The starting design is a nanobody (VHH) against the bacterial outer membrane protein assembly factor BamE, and it has no reliably predicted position on that target. All structures and substitution effects here are inferred from computational predictions, not measured.

Target sequence: MRFTTLCLALSAFVLLACGPPSKHDILSKAETITTKSELEAELGSPSERSKLGPIETWTYQAKDGEVTFLITGDVVRLQATD

Starting nanobody: EVQLLESGGGLVQPGGSLRLSCAASGFTSIFNALSWVRQAPGKGPEWVSGILWALGDPYYADSVKGRFTISRDNSKNTLYLQMNSLRAEDTAVYYCAKIDPRHIDLYADYRGQGTLVTVSS

Folding the sequences together gives this model.
């Protein structure tokens, strides 16, 4: 009876992640998003939030700066980068 | 640094009108949203109205909707609050305030020193 295969499970941990996303990557993912819930589902929790009345800002960290979304109620109104 | 300076407060009779101004200086971002917040004697602060600076969209608390109008003048970096049909309960110190997108806060991070509005007969 032959030893059919020695499967050497080489732990080749290939890091496919390139670190945090770029501002461009964040903006591209958000391009079709219109709601706060969609934004959180796609991008996760923001690094920072501020709120005054119905007006909110959500700031995401990127490898090349920050992306901030301006939100009113549940609606994403505007995005900007530094 | 950003500085906000409120003006235009005063003594007015019920049913009267006032226009508040907020001169903003040191603006380095077009992303800001500016608001009016008021604080009556012995009470907590109350958000009154806000405007998205870039879009110009106005927002109002239910207590002032239809009586107050927020606006801005881009050329003067100035926010306005036109207050009509004033009532005694509108008596407060009015503050201009902004949200800083870099701060986690349930309340405005920056405001001026305020302008007093007194509505009394």
């Amino acid at each position: 009876m032959r030893f059919t295969t020695l499967c050497l499970a080489l732990s080749a941990f290939v890091l496919l992640a390139c670190g945090p996303p770029s501002k461009h990557d964040i903006l591209s993912k958000a391009e079709t998003i219109t709601t706060k819930s969609e934004l959180e589902a796609e991008l996760g929790s923001p690094s920072e939030r501020s709120k005054l009345g119905p007006i909110e800002t959500w700031t995401y960290q990127a490898k090349d700066g920050e992306v901030t979304f301006l939100i009113t109620g549940d609606v994403v109104r505007l995005q900007a980068t530094d | 640094e950003v500085q906000l300076l409120e003006s235009g407060g005063g003594l007015v009779q019920p049913g009267g009108s006032l226009r508040l101004s907020c001169a903003a200086s040191g603006f380095t971002s077009i992303f800001n949203a500016l608001s009016w917040v008021r604080q009556a004697p012995g009470k907590g602060p109350e958000w009154v109205s806000g405007i998205l600076w870039a879009l110009g969209d106005p927002y109002y608390a239910d207590s002032v909707k239809g009586r107050f109008t927020i606006s801005r003048d881009n050329s003067k970096n100035t926010l306005y609050l036109q207050m009509n049909s004033l009532r005694a309960e509108d008596t407060a110190v009015y503050y201009c305030a902004k949200i800083d997108p870099r701060h986690i806060d349930l309340y405005a991070d920056y405001r001026g020193q305020g302008t007093l509005v007194t509505v009394s007969s």

Numbering runs sequentially along each chain, without an antibody scheme. Each variant is made from and compared with the reference, the best design so far.

## Variant 1: CDR2 and CDR3

G50→K + D100→Y + I104→Y + Y107→N is predicted to be deleterious. Neither design is placed reliably enough for contacts to explain why, and the starting design remains the reference.

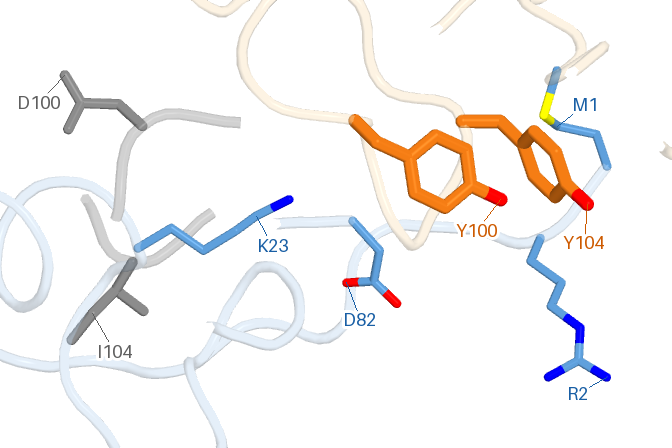
I104→Y and D100→Y near target M1, R2, K23 and D82 (blue), with old side chains gray, new ones orange and the old binder laid onto the new pose. These views use one predicted model apiece and draw its polar contacts as dashes; the text counts only contacts that most of the models share.

## Variant 2: position 97

A97→Y, at the base of CDR3, is predicted to be neutral. The pose stays uncertain with the larger side chain, which is not kept.

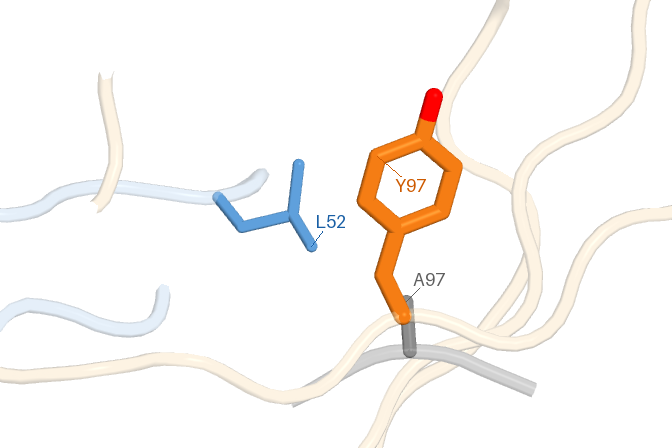
A97→Y with target L52.

## Variant 3: all three loops

F31→H + D57→Q + Y59→W + D105→S underperforms in silico and is dropped. There is still no dependable interface to interpret, and no single substitution can be blamed.

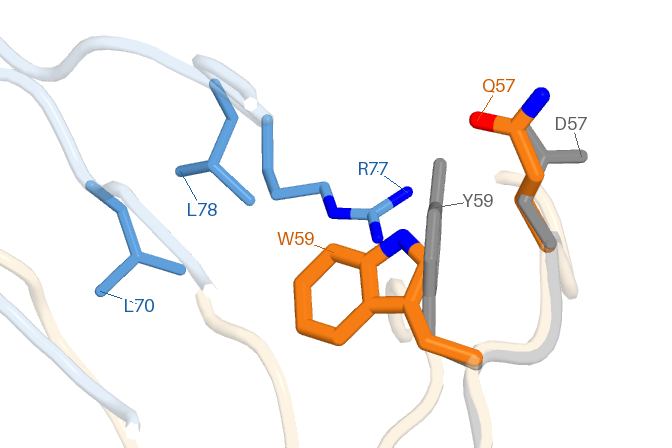
Y59→W and D57→Q, overlaid in the new pose, near target L70, R77 and L78.

## Variant 4: positions 104 and 105

I104→L + D105→N gives a predicted loss. Both CDR3 changes are chemically modest, and without a settled pose the result is unexplained. The reference stands.

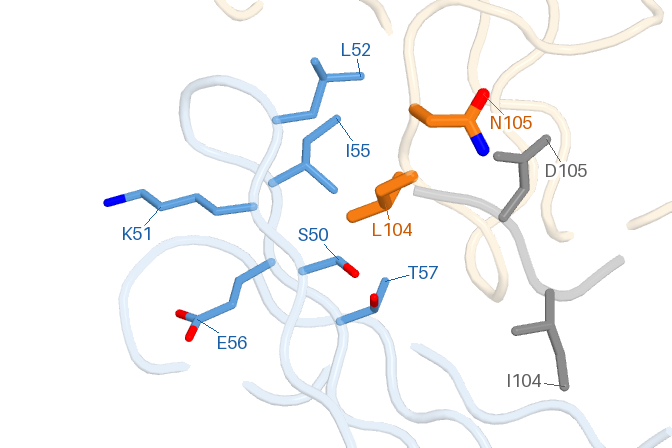
I104→L and D105→N, overlaid in the new pose, near target S50, K51 and L52.

## Variant 5: position 101

P101→L is predicted to strengthen binding greatly and becomes the reference. The nanobody now takes a defined pose, in which its CDR3 residue L101 makes backbone hydrogen bonds to target S50 and T57 and rests against target L52 and I55.

All four partners lie in strands. Proline restricts the backbone and has no amide hydrogen to donate, so replacing it plausibly lets the loop fit against those strands, while leucine suits their nonpolar side chains.

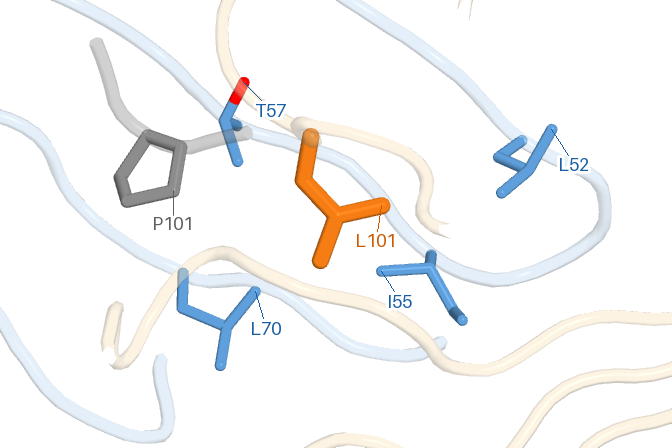
P101→L, overlaid in the new pose, with target L52, I55, T57 and L70.

## Variant 6: aromatic side chains

With I30→H + L52→W + I99→Y + R102→H, the nanobody is far less likely to bind, by the model. In the reference, binder L52 meets target I55, binder I99 meets target L52, and binder I30 grazes target A80. Binder R102 lies against target T68 and has a backbone hydrogen bond to target S50.

The variant loses its defined pose and is discarded. Rings may be too bulky where aliphatic side chains fit, but the four effects cannot be separated.

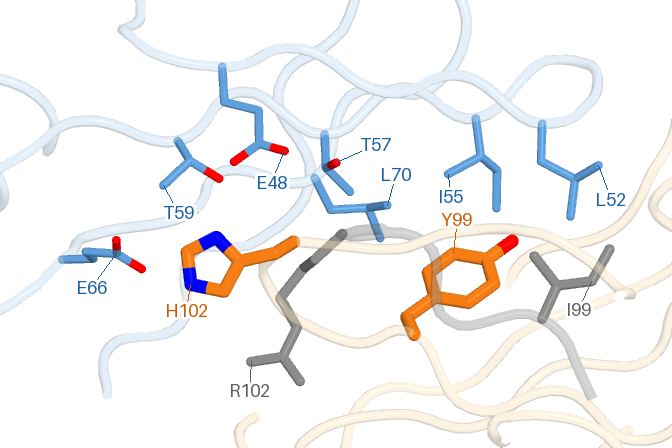
R102→H and I99→Y near target L52, I55, T57, T59 and E66.

## Variant 7: CDR2 and position 105

L52→I + W53→E + L55→I + D105→N outperforms the reference in silico, and all four substitutions carry forward. Binder I52 keeps the contact with target I55 and adds target L70. Binder I55 stays against target R77 but trades target L78 for L70.

The branched isoleucines may fit the nonpolar surface around target L70 better. Binder positions 53 and 105 make no consistent contact before or after, though indirect contributions cannot be excluded.

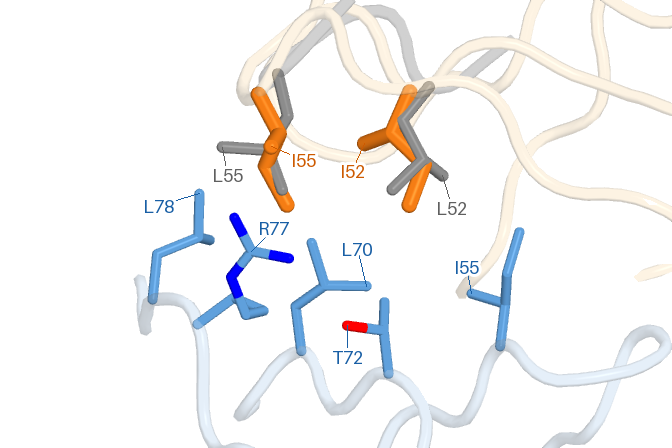
Binder L55→I and L52→I with target I55, L70, T72, R77 and L78.

## Variant 8: position 104

I104→L makes little predicted difference and is not adopted. Either isomer lies along target S50, K51 and L52, suggesting that branching matters little here. Binder L101 loses its contact with target L52 at no evident cost.

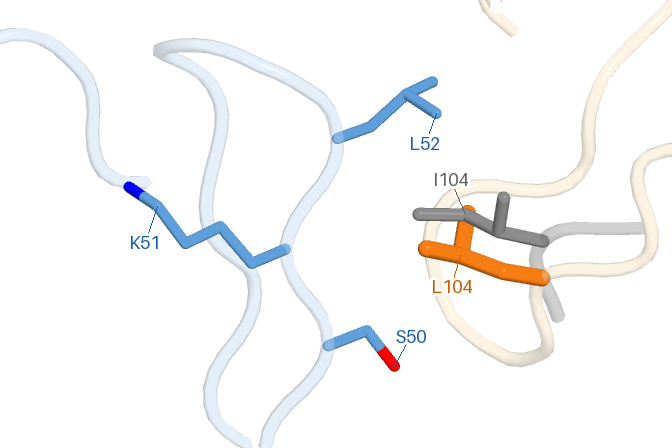
I104→L beside target S50, K51 and L52.

## Variant 9: position 103

H103→D is neutral in silico, so the reference is unchanged. Neither side chain engages the target consistently, which probably explains why the added negative charge is tolerated.

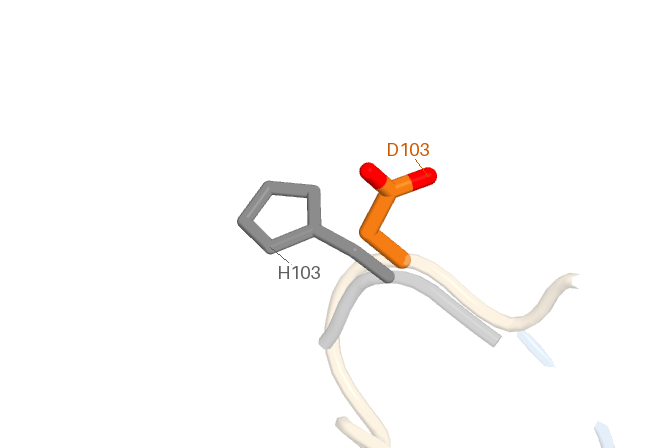
H103→D, with no target residue near enough to draw.

## Variant 10: CDR1 and CDR3

S29→F + I30→G + I104→L + N105→D yields neither a predicted gain nor a loss and is set aside. Glycine gives up binder I30's faint touch on target L78 and A80. Binder position 104 keeps its partners, while 29 and 105 still have no regular ones.

Elsewhere, binder I55 shifts from target L70 to L78, binder F31 leaves target T57, and binder L101 leaves target L52. The interface appears to absorb these small rearrangements.

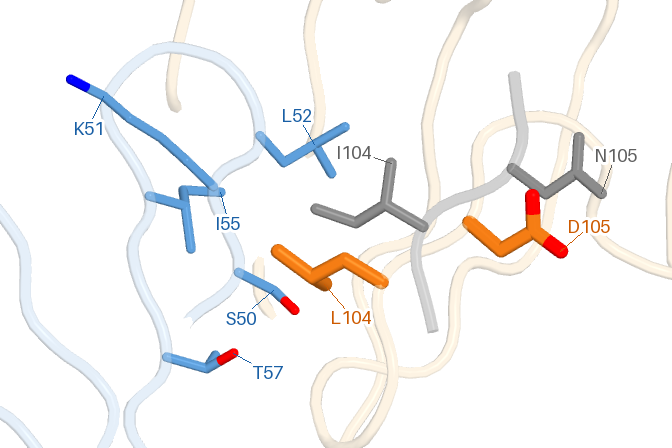
I104→L and N105→D near target S50, K51, L52, I55 and T57.

## Variant 11: position 33

A33→M leaves the nanobody about as likely to bind, by the model, and is not retained. Methionine reaches from CDR1 to target I55, where alanine has no lasting contact. However, binder L101 loses target L52 and binder I104 loses target S50 and K51, so the new packing may be offset in CDR3.

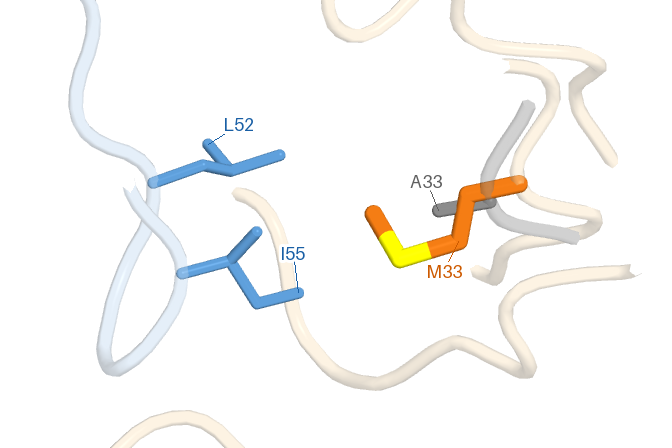
A33→M with target L52 and I55.

## Variant 12: position 102

R102→Y is predicted to be neutral, and arginine stays. Both residues lean on target T68, suggesting that this contact does not need a positive charge. Binder L101 again parts from target L52.

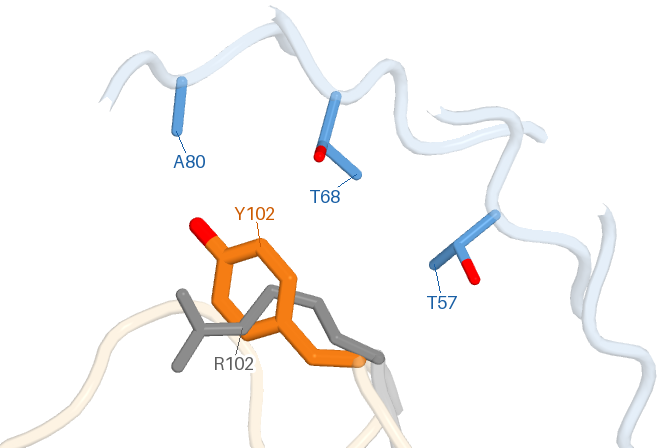
R102→Y near target T57, T68 and A80.

## Variant 13: position 106

L106→M performs on a par with the reference in silico and is not carried forward. A marginal touch on target L52 becomes fuller packing. It may add little because other CDR3 residues already cover that leucine.

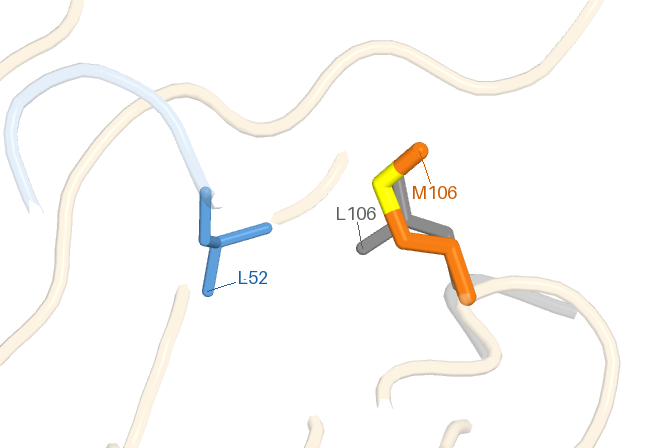
L106→M beside target L52.

## Variant 14: positions 31 and 57

F31→M + D57→E is predicted to be beneficial and becomes the reference. Binder M31 keeps phenylalanine's contacts with target T68, L78 and A80, gives up T57, and adds L70 and Q79. A flexible methionine may follow this strand surface better than a rigid ring.

Binder E57 preserves the salt bridge that aspartate makes with target R77. Meanwhile, binder I55 moves from target L70 to L78, and binder L101 loses target L52.

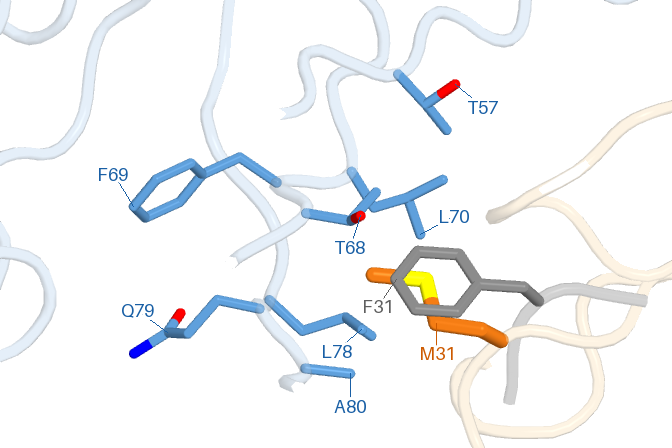
F31→M among target T57, T68, L70, L78, Q79 and A80.

## Variant 15: position 31

M31→F is predicted to weaken binding, so methionine stays. The ring regains target T57 and still reaches L70 but loses Q79, while binder I55 slips from target L78 back to L70.

Because binder E57 is unchanged, this variant isolates a preference for methionine at position 31. A better fit around target L78 and Q79 is a plausible reason.

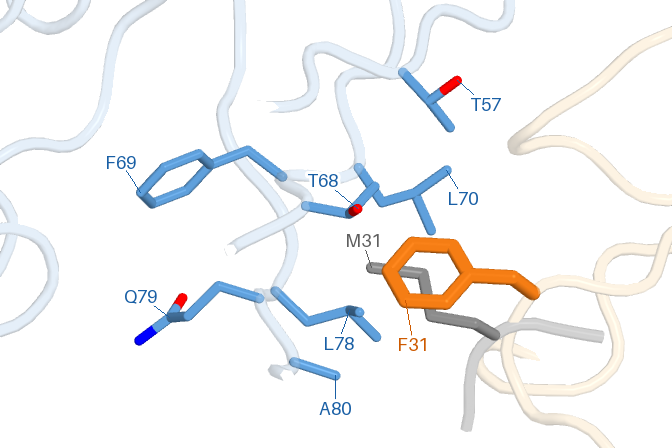
M31→F among target T57, T68, L70, L78, Q79 and A80.

## Variant 16: position 55

Binder I55→Y has no clear predicted effect and is not kept. Tyrosine retains the contacts with target R77 and L78, but R77 loses its salt bridge to binder E57 and its hydrogen bond to binder Y59. That Y59 instead bonds to target T72, and binder A54 reaches target L78, which may compensate.

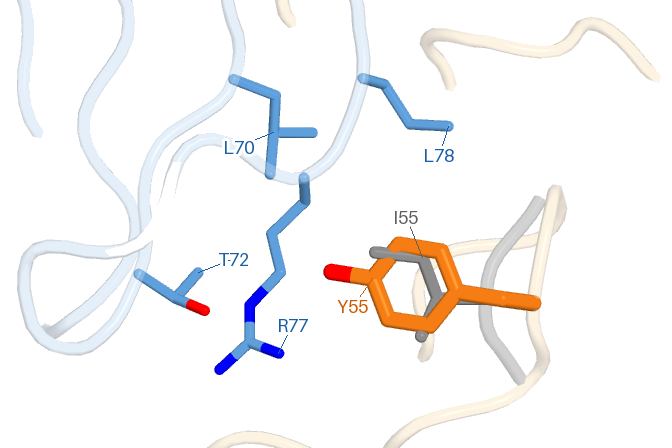
Binder I55→Y with target L70, T72, R77 and L78.

## The final design

The best design overall is variant 14, carrying F31→M + L52→I + W53→E + L55→I + D57→E + P101→L + D105→N. It is a large predicted gain over the start, although its modelled interface is only moderately confident.

Final sequence: EVQLLESGGGLVQPGGSLRLSCAASGFTSIMNALSWVRQAPGKGPEWVSGIIEAIGEPYYADSVKGRFTISRDNSKNTLYLQMNSLRAEDTAVYYCAKIDLRHINLYADYRGQGTLVTVSS

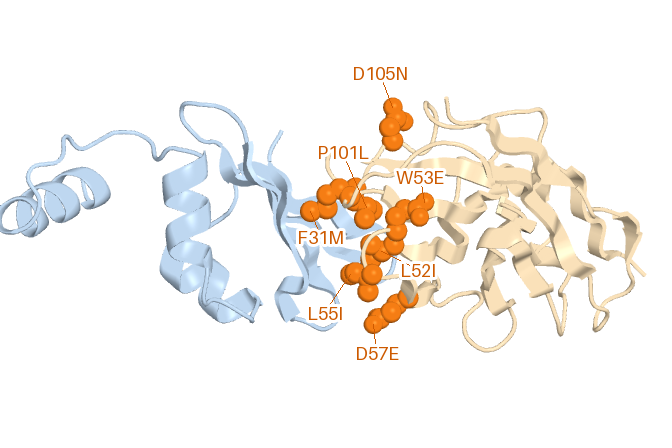
The final complex, with the target pale blue, the binder pale orange and side chains that differ from the start as orange spheres.

## What the predictions favor

The predictions favor a binder that covers BamE's strands with mostly nonpolar side chains. The strongest evidence is for leucine over proline at binder position 101, which in the final design touches target I55 and makes a backbone hydrogen bond to target T57. Next comes flexible methionine over phenylalanine at binder position 31, spanning target T68, L70 and L78 to A80.

The remaining preferences rest mainly on modelled contacts and grouped substitutions. Aliphatic residues at binder positions 99 and 104 join framework W47 around target L52. Binder I52 covers target I55 and L70, and binder I55 lies on target R77 and L78. An acid at binder position 57 and tyrosine at 59 give target R77 polar partners, though another arrangement does about as well.

The predictions argue against binder P101, against restoring F31, and against placing aromatic rings at binder positions 30, 52, 99 and 102 together, although tyrosine at 102 alone is tolerated. Extra packing from methionine at binder position 33 or 106 brings no predicted benefit, so a new contact alone is not a reason to keep a substitution.